# A helical minibinder against a CarD-like domain

A phenylalanine, next to last in the target's chain, marked one end of this binding site. From there a partly hydrophobic helix led back to a loop bearing an arginine. The target was a CarD-like/TRCF RNAP-interacting domain-containing protein from unclassified Chloroflexota, and the binder had 68 residues.

Target sequence: MTNKITIDLGDIYLVPNEKYDETHYHVVIVKSKDNWFLLVPLNSMEKLDHRLQDPACVLNPGEIPGLLKRKTQVTYKKSMLIKCNELLALIKSKDAKLITSTNGTTLEKIQQSITKSRKVPVEILDFYINNKMFA

Starting binder: LEELSDEELEEAKERYRKNEKILKRYQKFARENPEHRKAADELIENIKGILEDTQKLIDDALFLAALQ

Co-folded model of the target and the binder:
Amino acid sequence: MTNKITIDLGDIYLVPNEKYDETHYHVVIVKSKDNWFLLVPLNSMEKLDHRLQDPACVLNPGEIPGLLKRKTQVTYKKSMLIKCNELLALIKSKDAKLITSTNGTTLEKIQQSITKSRKVPVEILDFYINNKMFA
Amino acid sequence: LEELSDEELEEAKERYRKNEKILKRYQKFARENPEHRKAADELIENIKGILEDTQKLIDDALFLAALQ
Repeated sequence: MTNKITIDLGDIYLVPNEKYDETHYHVVIVKSKDNWFLLVPLNSMEKLDHRLQDPACVLNPGEIPGLLKRKTQVTYKKSMLIKCNELLALIKSKDAKLITSTNGTTLEKIQQSITKSRKVPVEILDFYINNKMFA
Repeated sequence: LEELSDEELEEAKERYRKNEKILKRYQKFARENPEHRKAADELIENIKGILEDTQKLIDDALFLAALQ
């Protein structure tokens, strides 16, 4: 029997983002054929710098049961692309931790809302388009 | 009205250029792929919004620099 870690769309990881020197919950929303994942971070809106506010995808507490205590946004500006092997390495080293998973409805909302963000980086948007929207 | 560092201003200018290229590419895609026209047009409108916001950020930063 092998110890196989499976990373699925809708999984929520607590994972570091080196570009911003931050650790947040991230939702896995896209997997490419060449084994890259798009991860999008969640931020409570209560304490968020107004320059980071993004109304494209706002989640109420019930939309991820047990995880969200307050109104939460997806901060598409701080999305990350990571190879599957790199995320697996972070999980094995315990630098990333699986917390829970979204349901299909919430996952779809997060996926479809990325094109409405006025803050999403162009390279992230391009990845989404090529690997999900028009794939 | 917020100040940008030199690095932040250059990042904004580069993001503008990248979004211009993507806009032109998806405008062409929308013309060539009628079955995706509605979704592509919605994407194009959002990219235009990103360009407007980025231009305003650049313009505001240059205005603040000129006040010195």

All structures and binding effects here were computed, not measured.

The binder's first helix lay against target Val122, Asp126 and Ile129, while its second ran from target Phe134 past Leu125 to Arg118. Each mutant was made from the parent sequence, the best design up to that point, and replaced it only if predicted to bind better.

## Along both binder helices

When introduced into this binder, N46F was predicted to impair binding severely. On helix 2, binder Asn46 had hydrogen-bonded to the backbone of target Thr115 and Ser117. Phenylalanine still lay against that stretch and reached target Leu125, but its ring could form no such bonds, and binder Lys18, Ile47 and Ile50 lost their packing. The added bulk probably could not repay these losses.

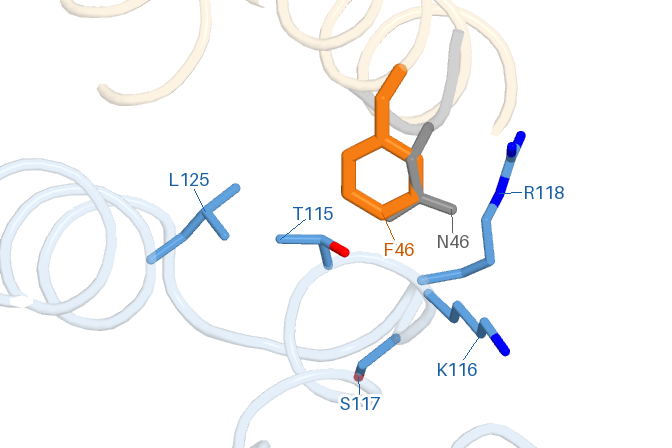
N46F beside target Thr115, Lys116, Ser117 and Leu125, with the old side chain gray, the new one orange and target residues blue. The close-ups each come from a single predicted structure, whose polar contacts are dashed; some don't hold up in repeat predictions, and the text doesn't count them.

In silico, the Y26K mutant's affinity fell far below that of the parent sequence. On helix 1, binder Tyr26 had hydrogen-bonded to target Asp126 and rested on Ile129. Lysine might seem a natural partner for aspartate, but the mutant could not be placed reliably on the target, leaving the cause unknown.

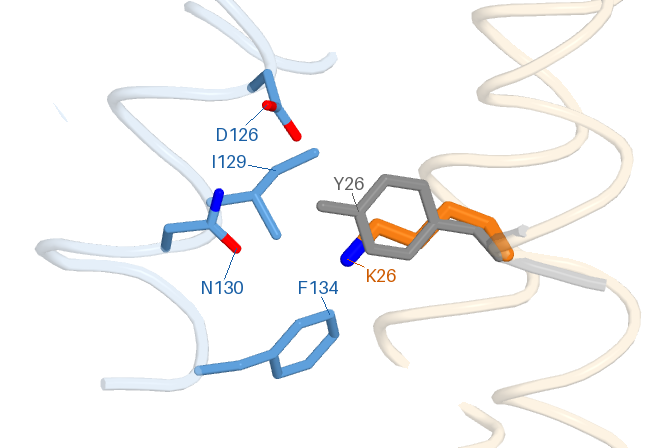
Y26K, laid onto the parent's pose, near target Asp126 and Ile129.

The predicted effect of combining R15E, K18R and I50L was strongly detrimental. Binder Arg15 had lacked a steady partner, while Lys18 had touched target Val122 and binder Ile50 had touched target Arg118. No dependable arrangement emerged for the mutant, and no single mutation could be blamed.

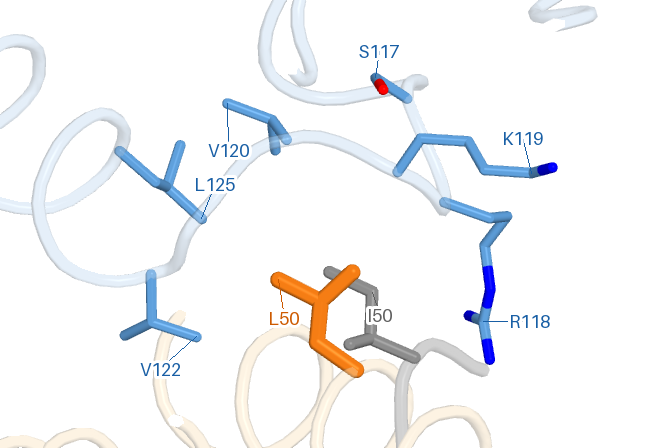
I50L among target Ser117, Arg118, Val120 and Leu125.

The binder with R15Y, N19Q and Y26I was a weaker predicted hit than the parent sequence. Its Tyr15 gained a hydrogen bond to the backbone of target Val120, and its Gln19 stayed on target Val122. Binder Ile26 met target Ile129 and Phe134 but gave up the bond to Asp126, while binder His36 and Ala39 lost touch with that phenylalanine. The losses may have outweighed the gains.

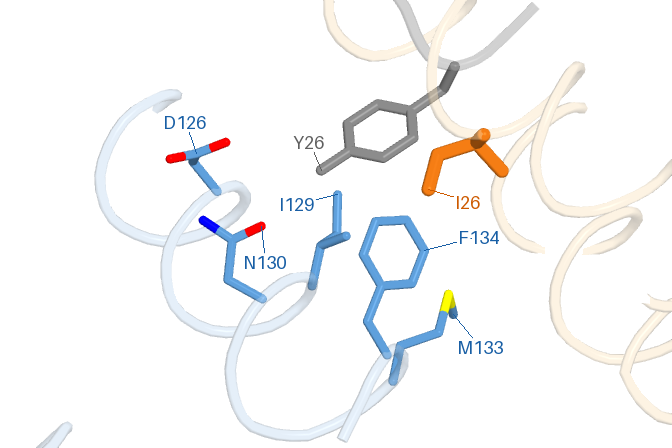
Y26I near target Asp126, Ile129 and Phe134.

Introducing I47M greatly impaired modelled binding. Binder Ile47 had rested against target Leu125, and methionine kept that contact while adding Val122. The contacts did not explain the decline, although a flexible methionine generally costs more to hold still than a branched isoleucine.

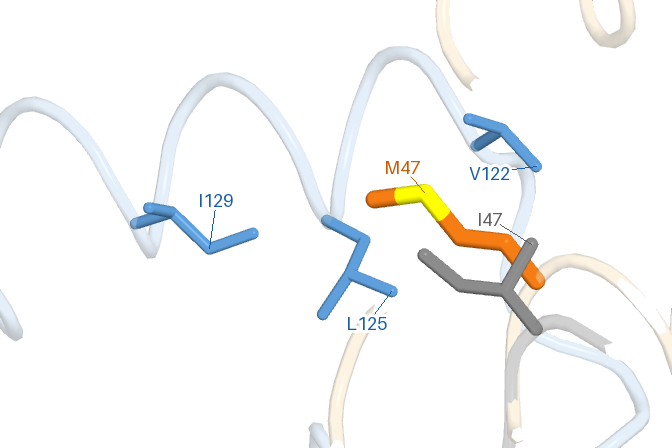
I47M facing target Val122, Leu125 and Ile129.

The G49Y mutant's computed affinity dropped steeply relative to the parent sequence. The backbone of binder Gly49 had hydrogen-bonded to target Arg118. A large ring may have crowded the arginine, but the mutant gave no trustworthy complex in which to check this.

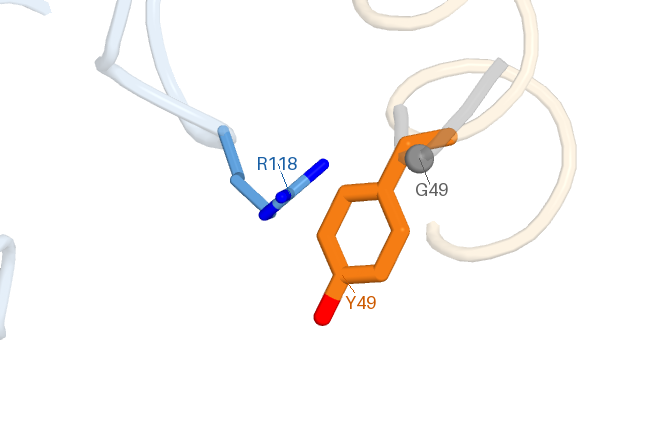
G49Y beside target Arg118.

The expected effect of Y26Q on affinity was beneficial, and it entered the parent sequence. Binder Gln26 kept tyrosine's contact with target Ile129 but not its hydrogen bond to Asp126, so that bond appeared dispensable. Binder Leu43 also reached target Met133, suggesting that the slimmer, neutral side chain let the helices settle differently.

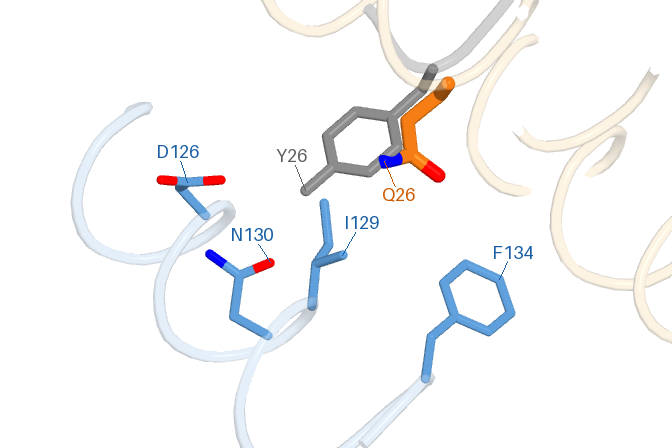
Y26Q near target Asp126, Ile129 and Asn130.

The binder with I50M was a weaker predicted hit than this new parent sequence. Its Met50 lay against target Arg118, as isoleucine had, and extended to Leu125. As at position 47, longer reach did not help, perhaps because a compact, branched shape fitted better.

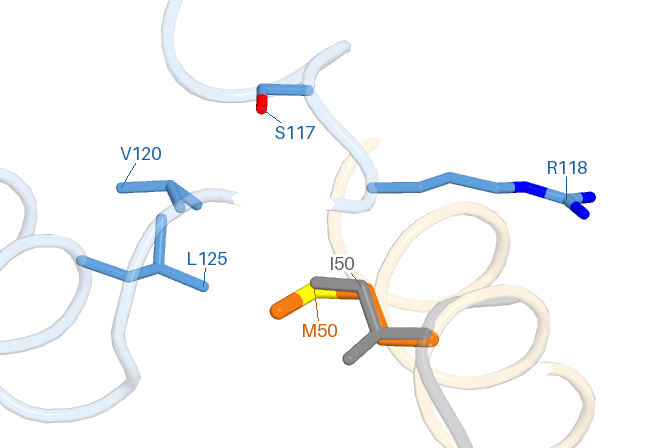
I50M beside target Arg118 and Leu125.

## The target's tail and the backbone near Thr115

Once introduced, A39K improved predicted binding and was carried forward. On helix 2, binder Ala39 had touched only target Phe134, whereas lysine also lay against Met133. Lysine carries a long hydrocarbon stem beneath its charge, which plausibly covered these nonpolar residues while keeping a polar tip.

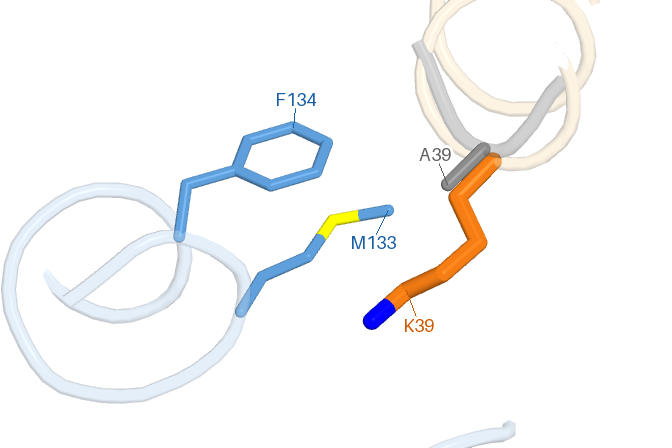
A39K against target Met133 and Phe134.

In silico, the Q26V mutant's affinity declined relative to the parent sequence. Binder Gln26 had rested on target Ile129, but valine only grazed Ile129 and Phe134, and was probably too short. Binder Lys39 left target Met133 and bonded to Gln112, and binder Glu2 lost its salt bridge to target Arg51.

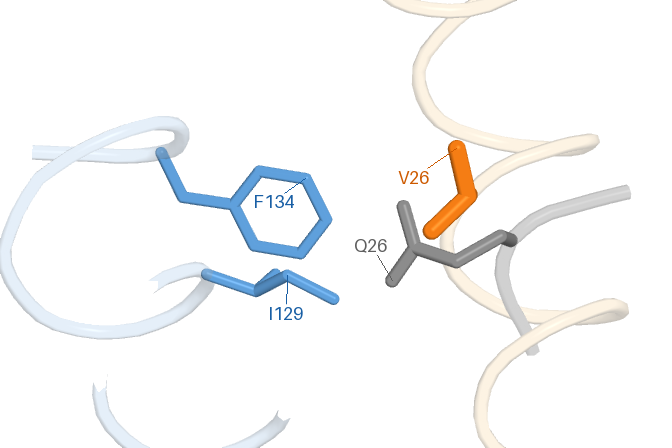
Q26V near target Ile129 and Phe134.

The predicted effect of N46F, now made in the updated parent sequence, was detrimental. The ring again gained target Leu125 at the price of backbone hydrogen bonds to Thr115 and Ser117, and binder Gln26 came away from target Ile129. Declines in both backgrounds suggested that this exposed backbone suited a polar partner.

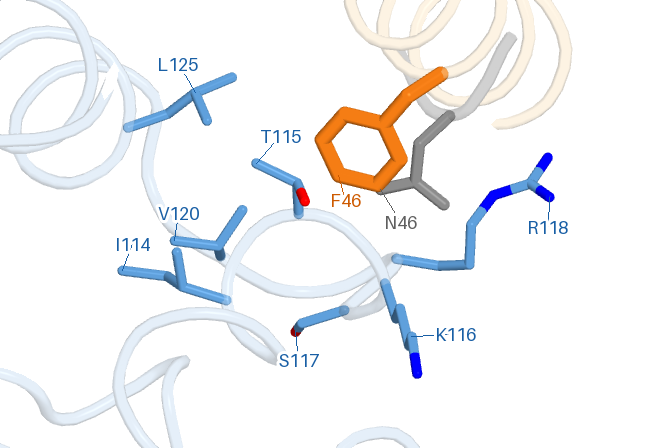
N46F among target Thr115, Lys116, Ser117 and Leu125.

## The target helix from Val122 to Met133

The binder with I22V, R25E and L43I was a far weaker predicted hit than the parent sequence. Its shortened residue 22 kept target Val122 but lost Asp126. Binder Glu25 put a negative charge beside that aspartate, where arginine had formed a salt bridge. Binder residue 43 gained target Phe134 but lost Thr115 and Leu125. Repulsion was a plausible contributor, though inseparable from the packing changes.

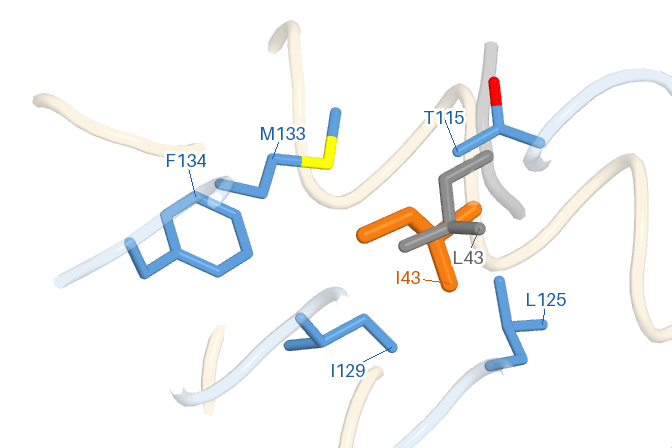
L43I among target Thr115, Leu125, Ile129, Met133 and Phe134.

Introduced together, K18H, I22K and F29W sharply impaired predicted binding. Binder Lys18 had formed a salt bridge with target Glu123, while binder Ile22 and Phe29 had covered target Val122 and Phe134, respectively. The mutant's position on the target was uncertain, so a penalty for burying charge at position 22 remained a guess.

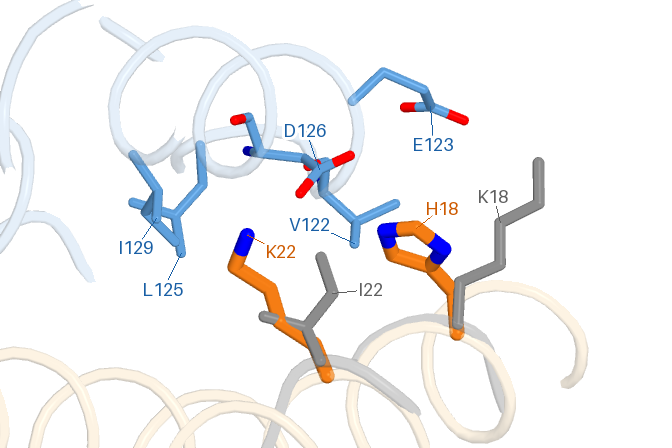
I22K and K18H, laid onto the parent's pose, near target Val122, Glu123 and Asp126.

The K39L mutant's computed affinity fell far below that of the parent sequence. Leucine touched target Met133 and Phe134 just as lysine had, although binder Ala40 lost contact with the latter. So small a change hardly explained so large a decline. Nonpolar neighbours were evidently no guarantee that a nonpolar residue would suit.

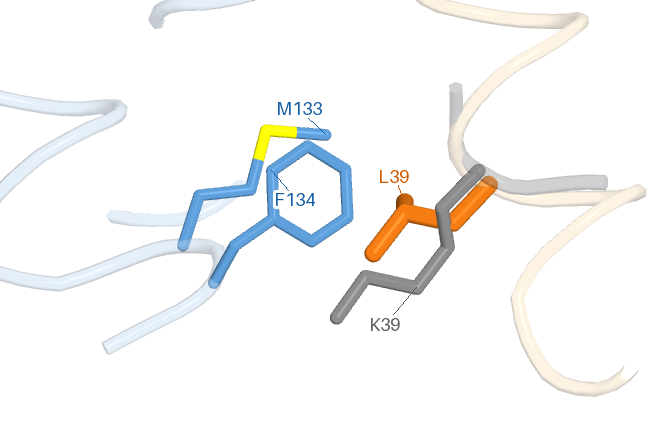
K39L against target Met133 and Phe134.

The expected effect of K18R was detrimental. Binder Arg18 still leaned on target Val122 but lacked lysine's salt bridge to Glu123, and binder Ala40 again left target Phe134. With the charge unchanged, the geometry of the charged group was the likelier cause.

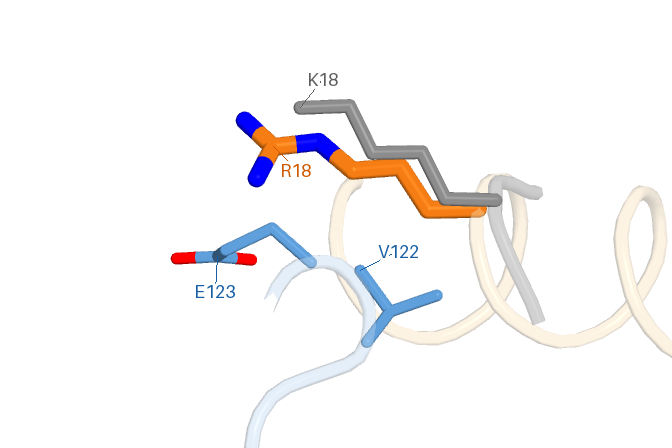
K18R beside target Val122 and Glu123.

The binder with R25K was predicted to be a hit comparable to the parent sequence, which was retained. Its Arg25 had formed a salt bridge with target Asp126, whereas lysine merely brushed Asp126 and Asn130. New hydrogen bonds from binder Arg15 to the backbone of target Arg118 and Val120 may have compensated.

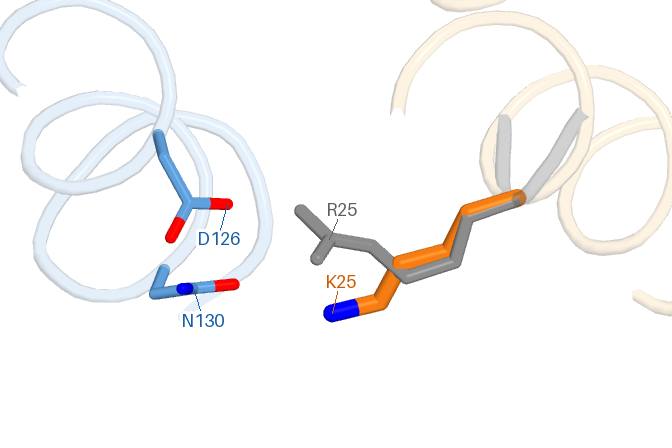
R25K near target Asp126 and Asn130.

## Around target Val122 and the ends of the site

When introduced together, N19F, I22L and H36E improved predicted binding, and all were kept. Binder Phe19 added target Pro121 to asparagine's contact with Val122. Binder Leu22 kept target Val122 and traded Asp126 for Leu125 and Ile129. In the binder's loop, Glu36 touched target Phe134 as histidine had. Elsewhere, binder Arg15 bonded to the backbone of target Arg118 and Val120, and binder Ile47 left target Leu125. Better hydrophobic matching was a reasonable explanation, but no mutation was tested alone.

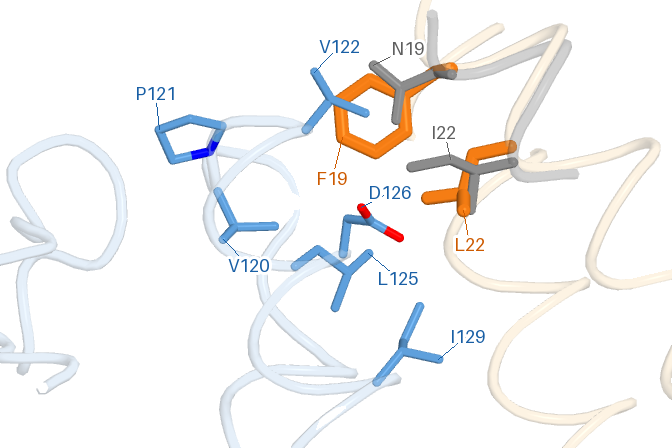
I22L and N19F facing target Pro121, Val122, Leu125 and Ile129.

In silico, the mutant carrying R25Y, E36R and D53F had far lower affinity than the new parent sequence. It lacked the charges that had paired binder Arg25 with target Asp126 and binder Asp53 with target Arg118, and reversed the charge beside target Phe134. Losing the salt bridges could have been costly, but no reliable binding mode emerged.

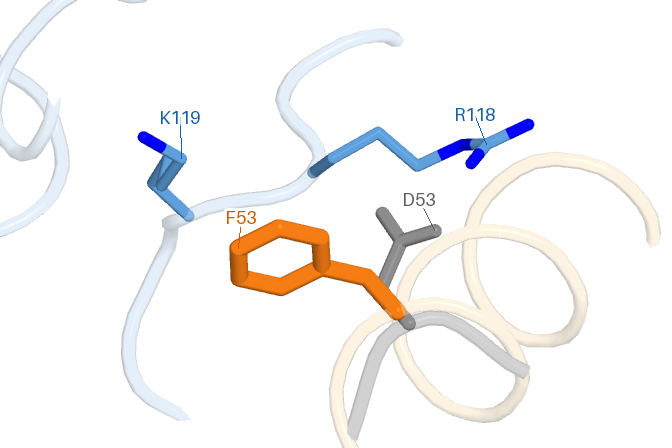
D53F, laid onto the parent's pose, near target Arg118 and Lys119.

The predicted effect of K18F, F19M and R25L together was strongly detrimental. They removed the binder's charged partners for target Glu123 and Asp126, along with the ring over Pro121 and Val122. An oilier helix presumably suited those acids poorly, though the complex was too uncertain to confirm it.

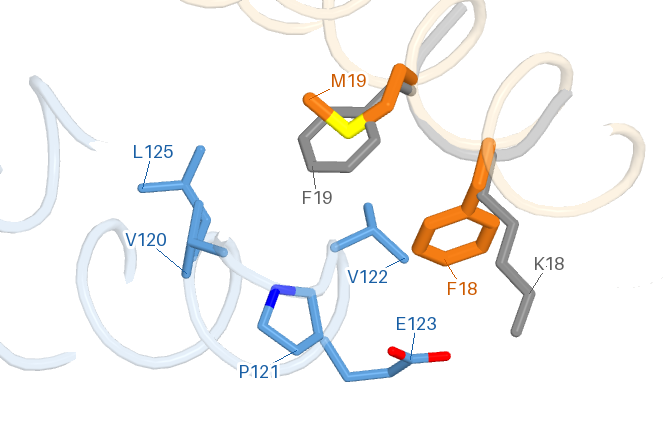
K18F and F19M, laid onto the parent's pose, near target Pro121, Val122 and Glu123.

## The interface as a whole

The best design carried N19F, I22L, Y26Q, H36E and A39K. It was predicted to bind far better than the starting binder, with a confidently modelled interface.

Final binder: LEELSDEELEEAKERYRKFEKLLKRQQKFARENPEERKKADELIENIKGILEDTQKLIDDALFLAALQ

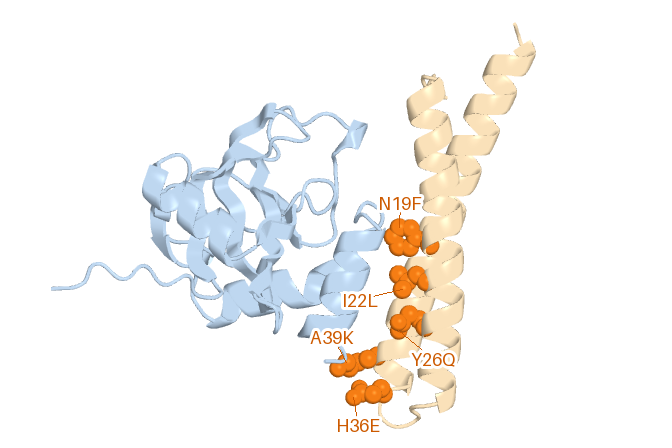
The final complex, with the target pale blue, the binder pale orange and side chains that differ from the start as orange spheres.

The predictions favored a hydrophobic centre, with binder Phe19, Leu22 and Leu43 covering target Pro121, Val122, Leu125 and Ile129. Neutral glutamine was the best residue tried at binder position 26. At the target's tail, binder Phe29, Glu36 and Lys39 surrounded target Phe134, with lysine preferred to alanine or leucine at 39.

Around that centre, the favored design paired binder Lys18 with target Glu123, binder Arg25 with target Asp126, and binder Asp53 with target Arg118, although lysine served about as well at 25. Binder Arg15 and Asn46 supplied hydrogen bonds to the target's backbone.

On the binder, the predictions argued against aromatic rings at 46 and 49, methionine in place of isoleucine at 47 and 50, lysine or valine at 26, arginine at 18, and combinations that stripped away its complementary charges.